The target was the DRBM domain of non-structural protein 3b from bat coronavirus HKU4, and the binder was a 64-residue minibinder with two helices.

Target sequence: DYVSLLNQFWQKQIKSYKETPSQYHYLYPPRFFYKPVLGNLQHPTKWCCTIKFYEYSAQATECTKASAKQDAARLICEQLQA

Starting binder: QLDTTGMSKEALHRLINRIVDNLMAVWGRLAAVDDDDEEEAELQARIDELEEQLRIAEDAYAAQ

Folding the sequences together gives this model.
Amino acid sequence: DYVSLLNQFWQKQIKSYKETPSQYHYLYPPRFFYKPVLGNLQHPTKWCCTIKFYEYSAQATECTKASAKQDAARLICEQLQA
Amino acid sequence: QLDTTGMSKEALHRLINRIVDNLMAVWGRLAAVDDDDEEEAELQARIDELEEQLRIAEDAYAAQ
Repeated sequence: DYVSLLNQFWQKQIKSYKETPSQYHYLYPPRFFYKPVLGNLQHPTKWCCTIKFYEYSAQATECTKASAKQDAARLICEQLQA
Repeated sequence: QLDTTGMSKEALHRLINRIVDNLMAVWGRLAAVDDDDEEEAELQARIDELEEQLRIAEDAYAAQ
């Protein structure tokens, strides 16, 4: 679960900030944004999820909000590893 | 309404920790939300509120 991995990463970083706020900057948690992607019918067939986390951003488009969020989270995790 | 008037640096550090503990708890709930747009939006708005409180506390802490 990539959203859980992002939470774990952020929680670990924020603990350092708690100990010495003068030496570490507060790192904003990941934020999620959704936009429908309309198909040929009267309702959306897909969803685009954008995740923003510190300097990183990623988007994914999938048939559900949940799968779009997970795929976008995977892309953020890949950027964190680079 | 967060009021930092007269707080010592140690008291401000404890305040910052309390706000961060709240942020960690709210984001933990957010990470567990599944298919509930209203709950997800409300939790993100709670994070906005807590981050404003944190900014105020940080500004006071840095001014010491």

The site on the target included a helical face running from Val3 to Lys18, a loop rich in tyrosine and proline, a strand bearing Arg31, Phe32 and Tyr34, and the helical residues Lys65 and Lys69. Every binding verdict here rests on the computed interface of a predicted structure, with nothing measured. Each candidate was made from the template, meaning the best design so far, and compared with it.

The first candidate carried A31G, in the binder's first helix, where alanine had rested on the target's Asn7. Grafting it onto the template left the predicted grip about the same. Glycine only grazed target Val3 and Lys69, suggesting that the methyl group had contributed little.

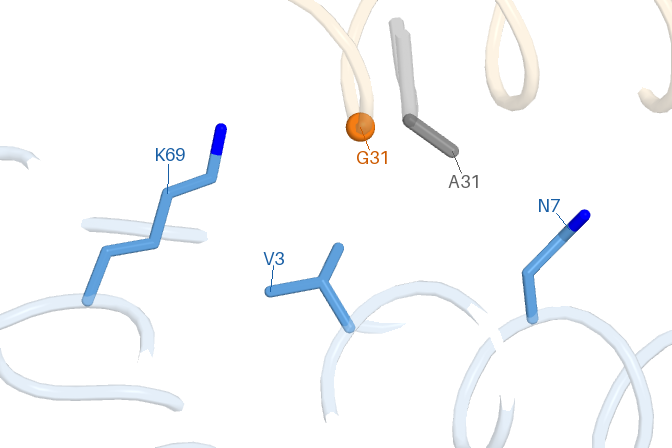
A31G is shown with target Val3, Asn7 and Lys69, with the old side chain gray, the new one orange and target residues blue, as in all the close-ups. Only one of the repeated predictions is pictured each time, with dashes for its possible hydrogen bonds; a bond that most other predictions lack is treated as absent in the text.

L23Y replaced a first-helix leucine that lay against target Tyr26. Modelling placed this candidate far below the template. No reliable binding arrangement emerged, so there were no new contacts to interpret, though the larger, hydroxyl-bearing ring may not have fitted.

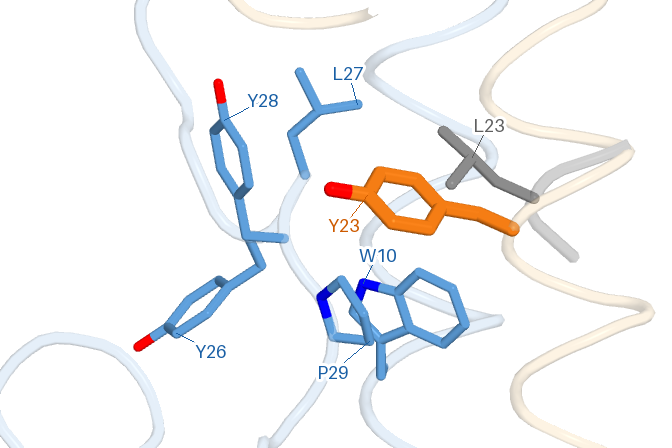
L23Y is shown with target Trp10, Tyr26, Leu27, Tyr28 and Pro29.

V33I enlarged a valine in the binder's loop that scarcely reached target Lys69. The predicted result was a binder on par with the template. Isoleucine made equally faint contact, so the extra carbon probably had nothing to settle against.

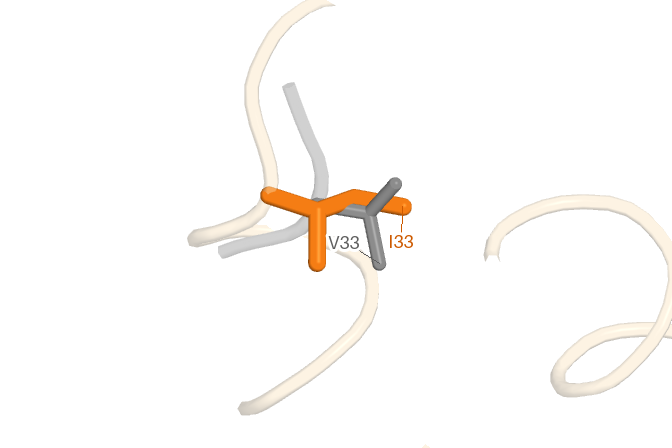
V33I is shown alone, with no target residue close enough to be drawn.

E51S shortened a second-helix glutamate that had hydrogen-bonded to target Tyr26, leaned on Tyr26 and Tyr28, and formed a salt bridge with Arg31. The change improved predicted binding and was carried forward. Serine kept only the Tyr28 contact, but binder Leu23 now met target Trp10 and Pro29, and binder Val20 traded target Tyr17 and Lys18 for Leu27. Removing the glutamate may have let the target's loop settle differently, with new nonpolar packing outweighing the lost polar bonds.

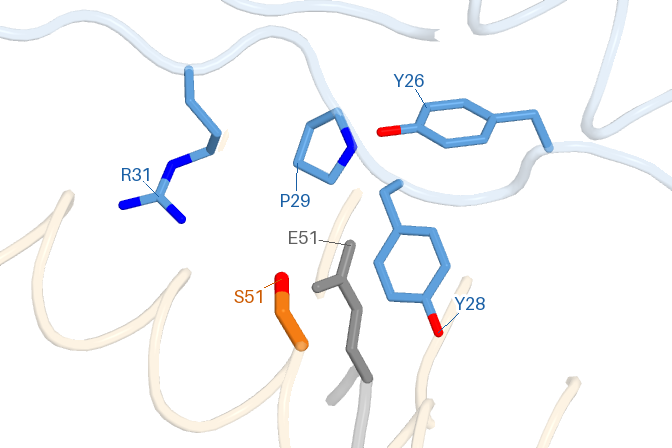
E51S is shown with target Tyr26, Tyr28, Pro29 and Arg31.

W27Q replaced a first-helix tryptophan that covered target Asn7, Trp10, Pro29 and Pro30 and hydrogen-bonded to the Pro30 backbone. In the model, this candidate underperformed the template. Glutamine touched Asn7 and Trp10 and hydrogen-bonded to Asn7, but lost both prolines. In this setting, the new bond apparently could not make up for letting go of the target's loop.

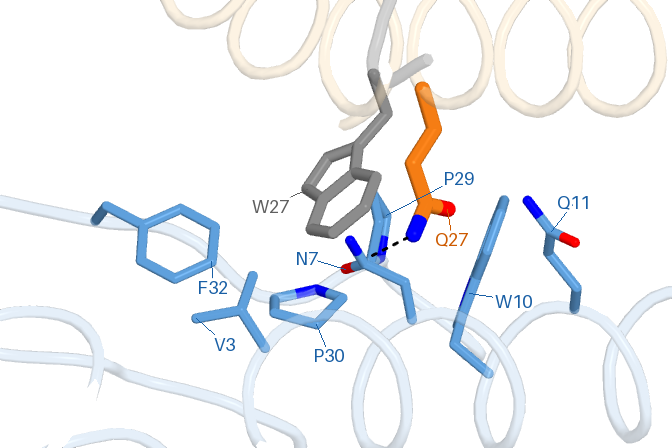
W27Q is shown with target Val3, Asn7, Trp10, Gln11, Pro29, Pro30 and Phe32.

D21I removed a first-helix aspartate that formed a salt bridge with target Lys18. The expectation from the model was weaker binding. Isoleucine hardly reached the lysine, so a useful charge pair had probably been given up for no real packing.

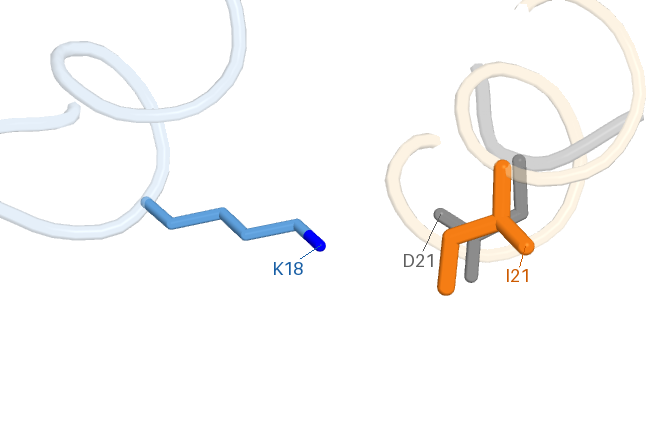
D21I is shown with target Lys18.

L54V trimmed a second-helix leucine lying on target Leu27 and Tyr28. Making this change left the template's modelled hold essentially unaltered. Valine reached both residues, so either nonpolar side chain seemed sufficient, and the template kept its leucine.

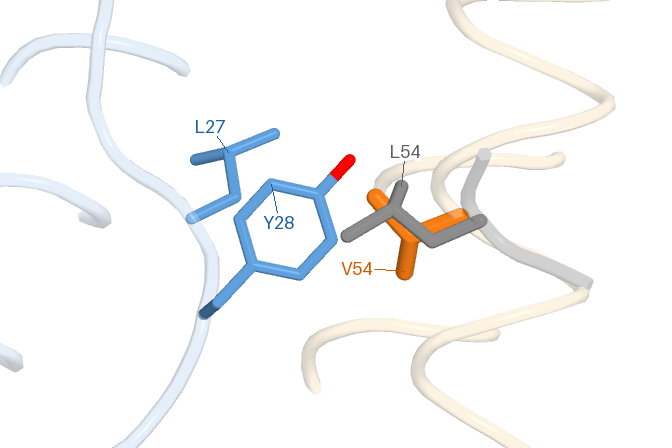
L54V is shown with target Leu27 and Tyr28.

V20K put a charge in place of a first-helix valine that touched target Ile14 and Leu27. The prediction put it far below the template. The binder found no convincing placement, plausibly because burying a charged amine between nonpolar residues costs it the water that stabilizes it.

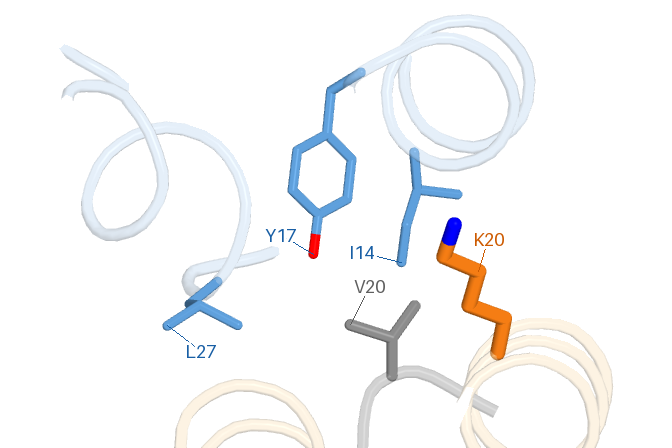
V20K is shown with target Ile14, Tyr17 and Leu27.

M24I altered a first-helix methionine that lay across target Trp10, Gln11 and Ile14. The computed outcome was a much looser binder. Isoleucine touched the same residues, so its partners alone did not explain the drop. Its branching near the backbone may have fitted less well than flexible methionine, and binder Val20 and Ile47 lost their contacts with target Leu27 and Arg31, respectively.

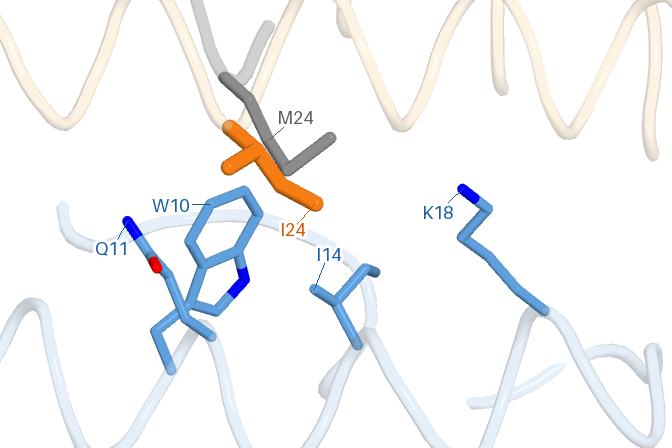
M24I is shown with target Trp10, Gln11, Ile14 and Lys18.

Q44Y+E58V changed two second-helix residues, the glutamine hydrogen-bonded to the backbone of target Phe32 and the glutamate to target Tyr28. Together they impaired predicted binding. The binder shifted, with its Tyr44 on target Arg31 and its Val58 against target Tyr17, Ser22 and Tyr24. Both hydrogen bonds vanished, as did that from binder Trp27 to target Pro30. These losses may explain the decline, but neither change could be blamed individually.

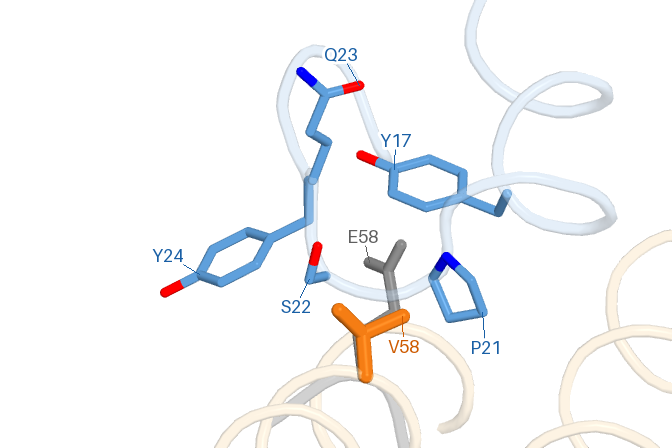
E58V is shown with target Tyr17, Pro21, Ser22, Gln23 and Tyr24, with the old binder laid onto the new pose.

A31I+E58L replaced a first-helix alanine that by then had no consistent target contact, along with that same glutamate bonded to target Tyr28. When assessed, the pair was predicted to outperform the template, and both changes were kept. Binder Ile31 reached target Val3, while binder Leu58 lay against Tyr28. Added nonpolar contact at both ends of the site was a plausible reason, although the share due to each change remained unknown.

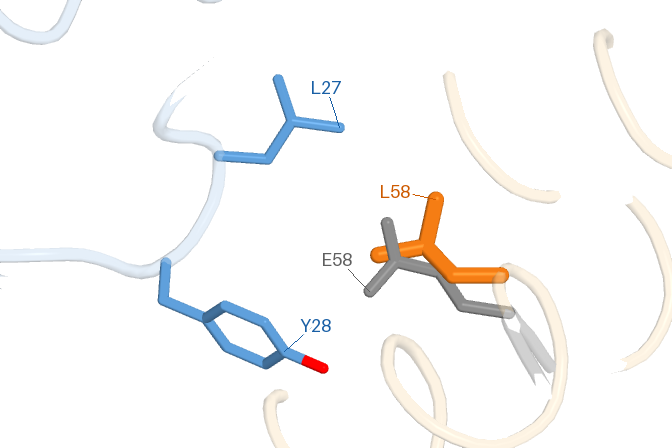
E58L is shown with target Leu27 and Tyr28.

V20L lengthened the binder valine lying against target Ile14 and Leu27. The model suggested stronger binding, and this candidate became the template. Leucine retained both partners and added target Tyr17, probably filling the nonpolar space more completely.

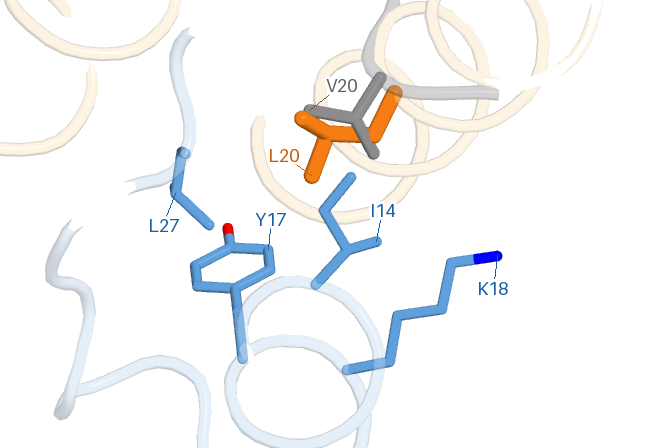
V20L is shown with target Ile14, Tyr17, Lys18 and Leu27.

M24Y put an aromatic ring in place of the binder methionine on target Trp10, Gln11 and Ile14. Grafted onto the template, it greatly loosened the predicted grip. Tyrosine kept Trp10 and Gln11 but missed Ile14. Taken with M24I, this suggested a surface better matched by a slender, flexible chain than by a branched or rigid one.

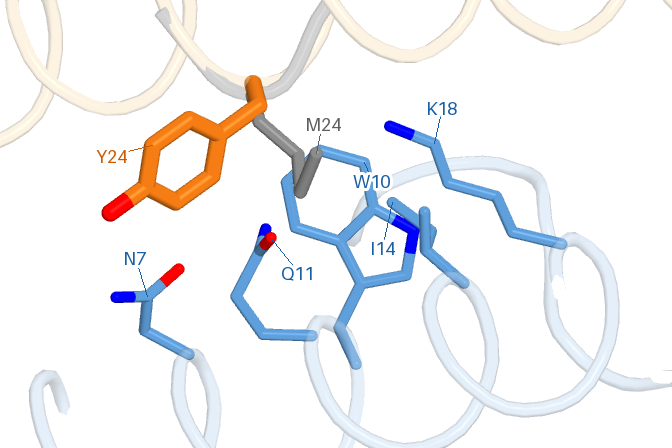
M24Y is shown with target Asn7, Trp10, Gln11, Ile14 and Lys18.

W27L shrank the binder tryptophan, which now spanned target Val3, Asn7, Trp10, Pro29, Pro30 and Phe32 and still bonded to the Pro30 backbone. The calculation placed it level with the template, which stayed as it was. Leucine touched only Trp10 and Pro30, while binder Glu40 gained a hydrogen bond to target Tyr34. Tryptophan's broad coverage was apparently dispensable in this template.

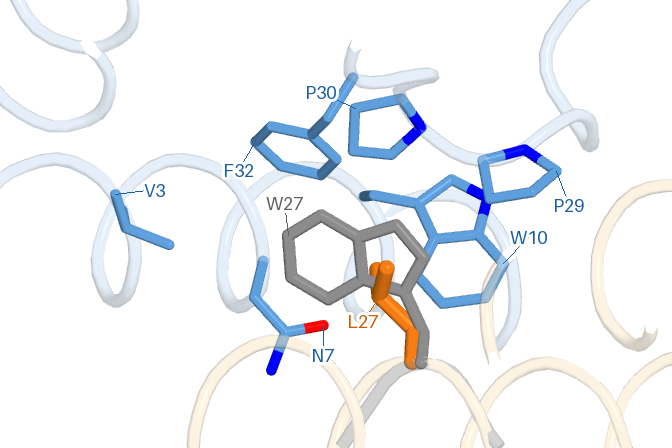
W27L is shown with target Val3, Asn7, Trp10, Pro29, Pro30 and Phe32.

L20F enlarged the binder leucine nestled among target Ile14, Tyr17 and Leu27. The forecast was a far looser binder than the template. Phenylalanine kept those partners and added Lys18, but binder His13 and Ile16 both lost target Tyr17. The ring may have overfilled the space and pushed its neighbors away, so touching more residues did not mean fitting better.

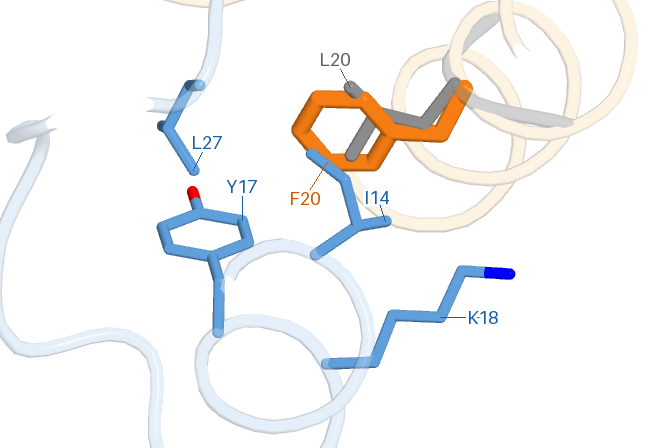
L20F is shown with target Ile14, Tyr17, Lys18 and Leu27.

W27Q was tried again, now in a template containing A31I+E58L+V20L, where the tryptophan stretched from target Val3 to Phe32 and bonded to the Pro30 backbone. Here it improved predicted binding and was carried forward. Glutamine lay on target Trp10 and Pro29 and preserved the backbone bond that it had lost earlier. The intervening changes may have positioned it to hold the loop, so the value of a change appeared to depend on its surroundings.

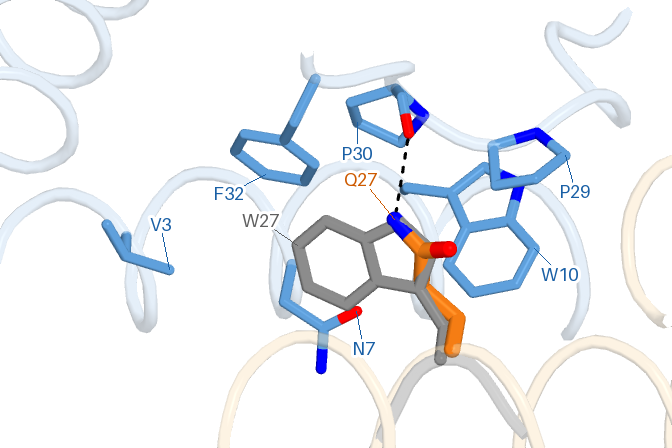
W27Q is shown with target Val3, Asn7, Trp10, Pro29, Pro30 and Phe32.

S51K lengthened the binder serine resting on target Tyr28. On assessment, it was predicted to perform like the template and was not kept. Lysine added contact with target Pro29 but brought its positive charge near Arg31, and binder Gln44 lost its bond to the target's Phe32 backbone. The gains and costs may have cancelled.

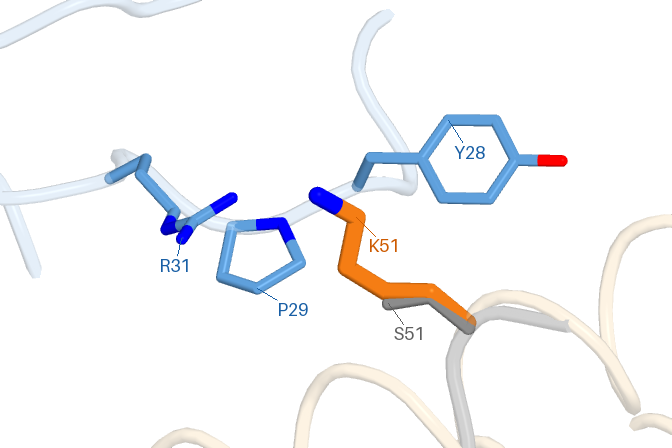
S51K is shown with target Tyr28, Pro29 and Arg31.

L30R replaced a first-helix leucine that only brushed target Phe32 and Lys69. The model pointed to weaker binding, and the template stood. Arginine lay on Phe32 and hydrogen-bonded to its backbone, but binder Gln44 lost its bonds to that backbone and to target Arg31, and binder Ile47 also left Arg31. The newcomer seemed to compete with the second helix for the target's strand.

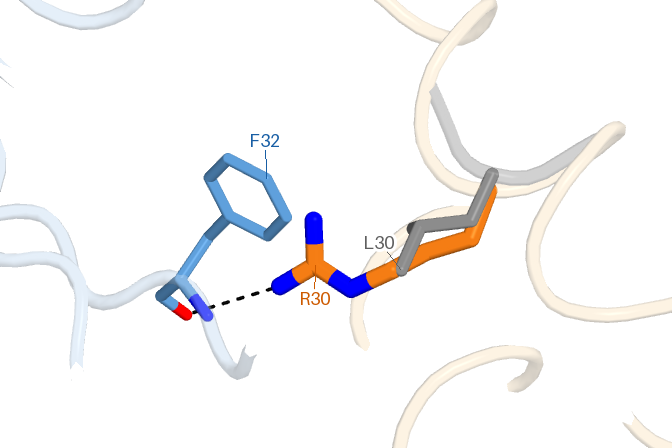
L30R is shown with target Phe32.

The best design overall was therefore V20L+W27Q+A31I+E51S+E58L, which had a confidently modelled interface and was predicted to bind far better than the starting binder.

Final binder: QLDTTGMSKEALHRLINRILDNLMAVQGRLIAVDDDDEEEAELQARIDELSEQLRIALDAYAAQ

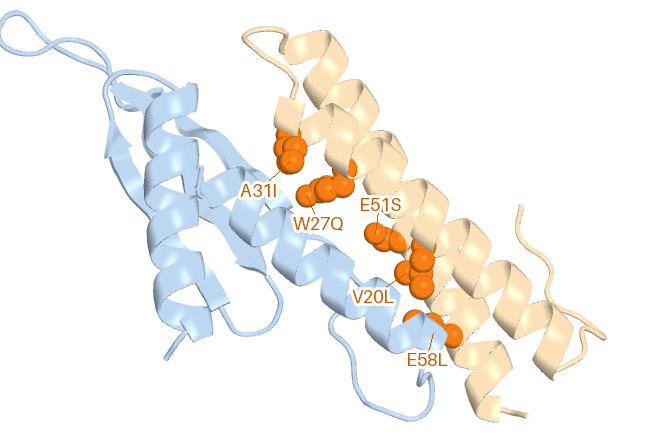
The final complex is shown with the target pale blue, the binder pale orange and the side chains that differ from the start as orange spheres.

The predictions favored a closely fitted nonpolar core on the binder's first helix: Leu20 against target Ile14, Tyr17 and Leu27, Leu23 against target Trp10 and Pro29, and Met24 across target Trp10, Gln11 and Ile14. At binder position 27 they favored glutamine, provided its surroundings let it reach the target's Pro30 backbone. Binder Ile31 and Leu58 were favored as a pair, while position 54 accepted leucine or valine, and position 51 did better with serine than glutamate, with lysine no further help.

Around that core, the models favored binder Asp21 opposite target Lys18, and the best design retained binder Gln44 bonded to the target's strand and acidic residues facing target Arg31 and Lys65. They disfavored lysine or phenylalanine at binder position 20, tyrosine at 23, isoleucine or tyrosine at 24, and an arginine at 30 whose new bond came at the expense of existing ones.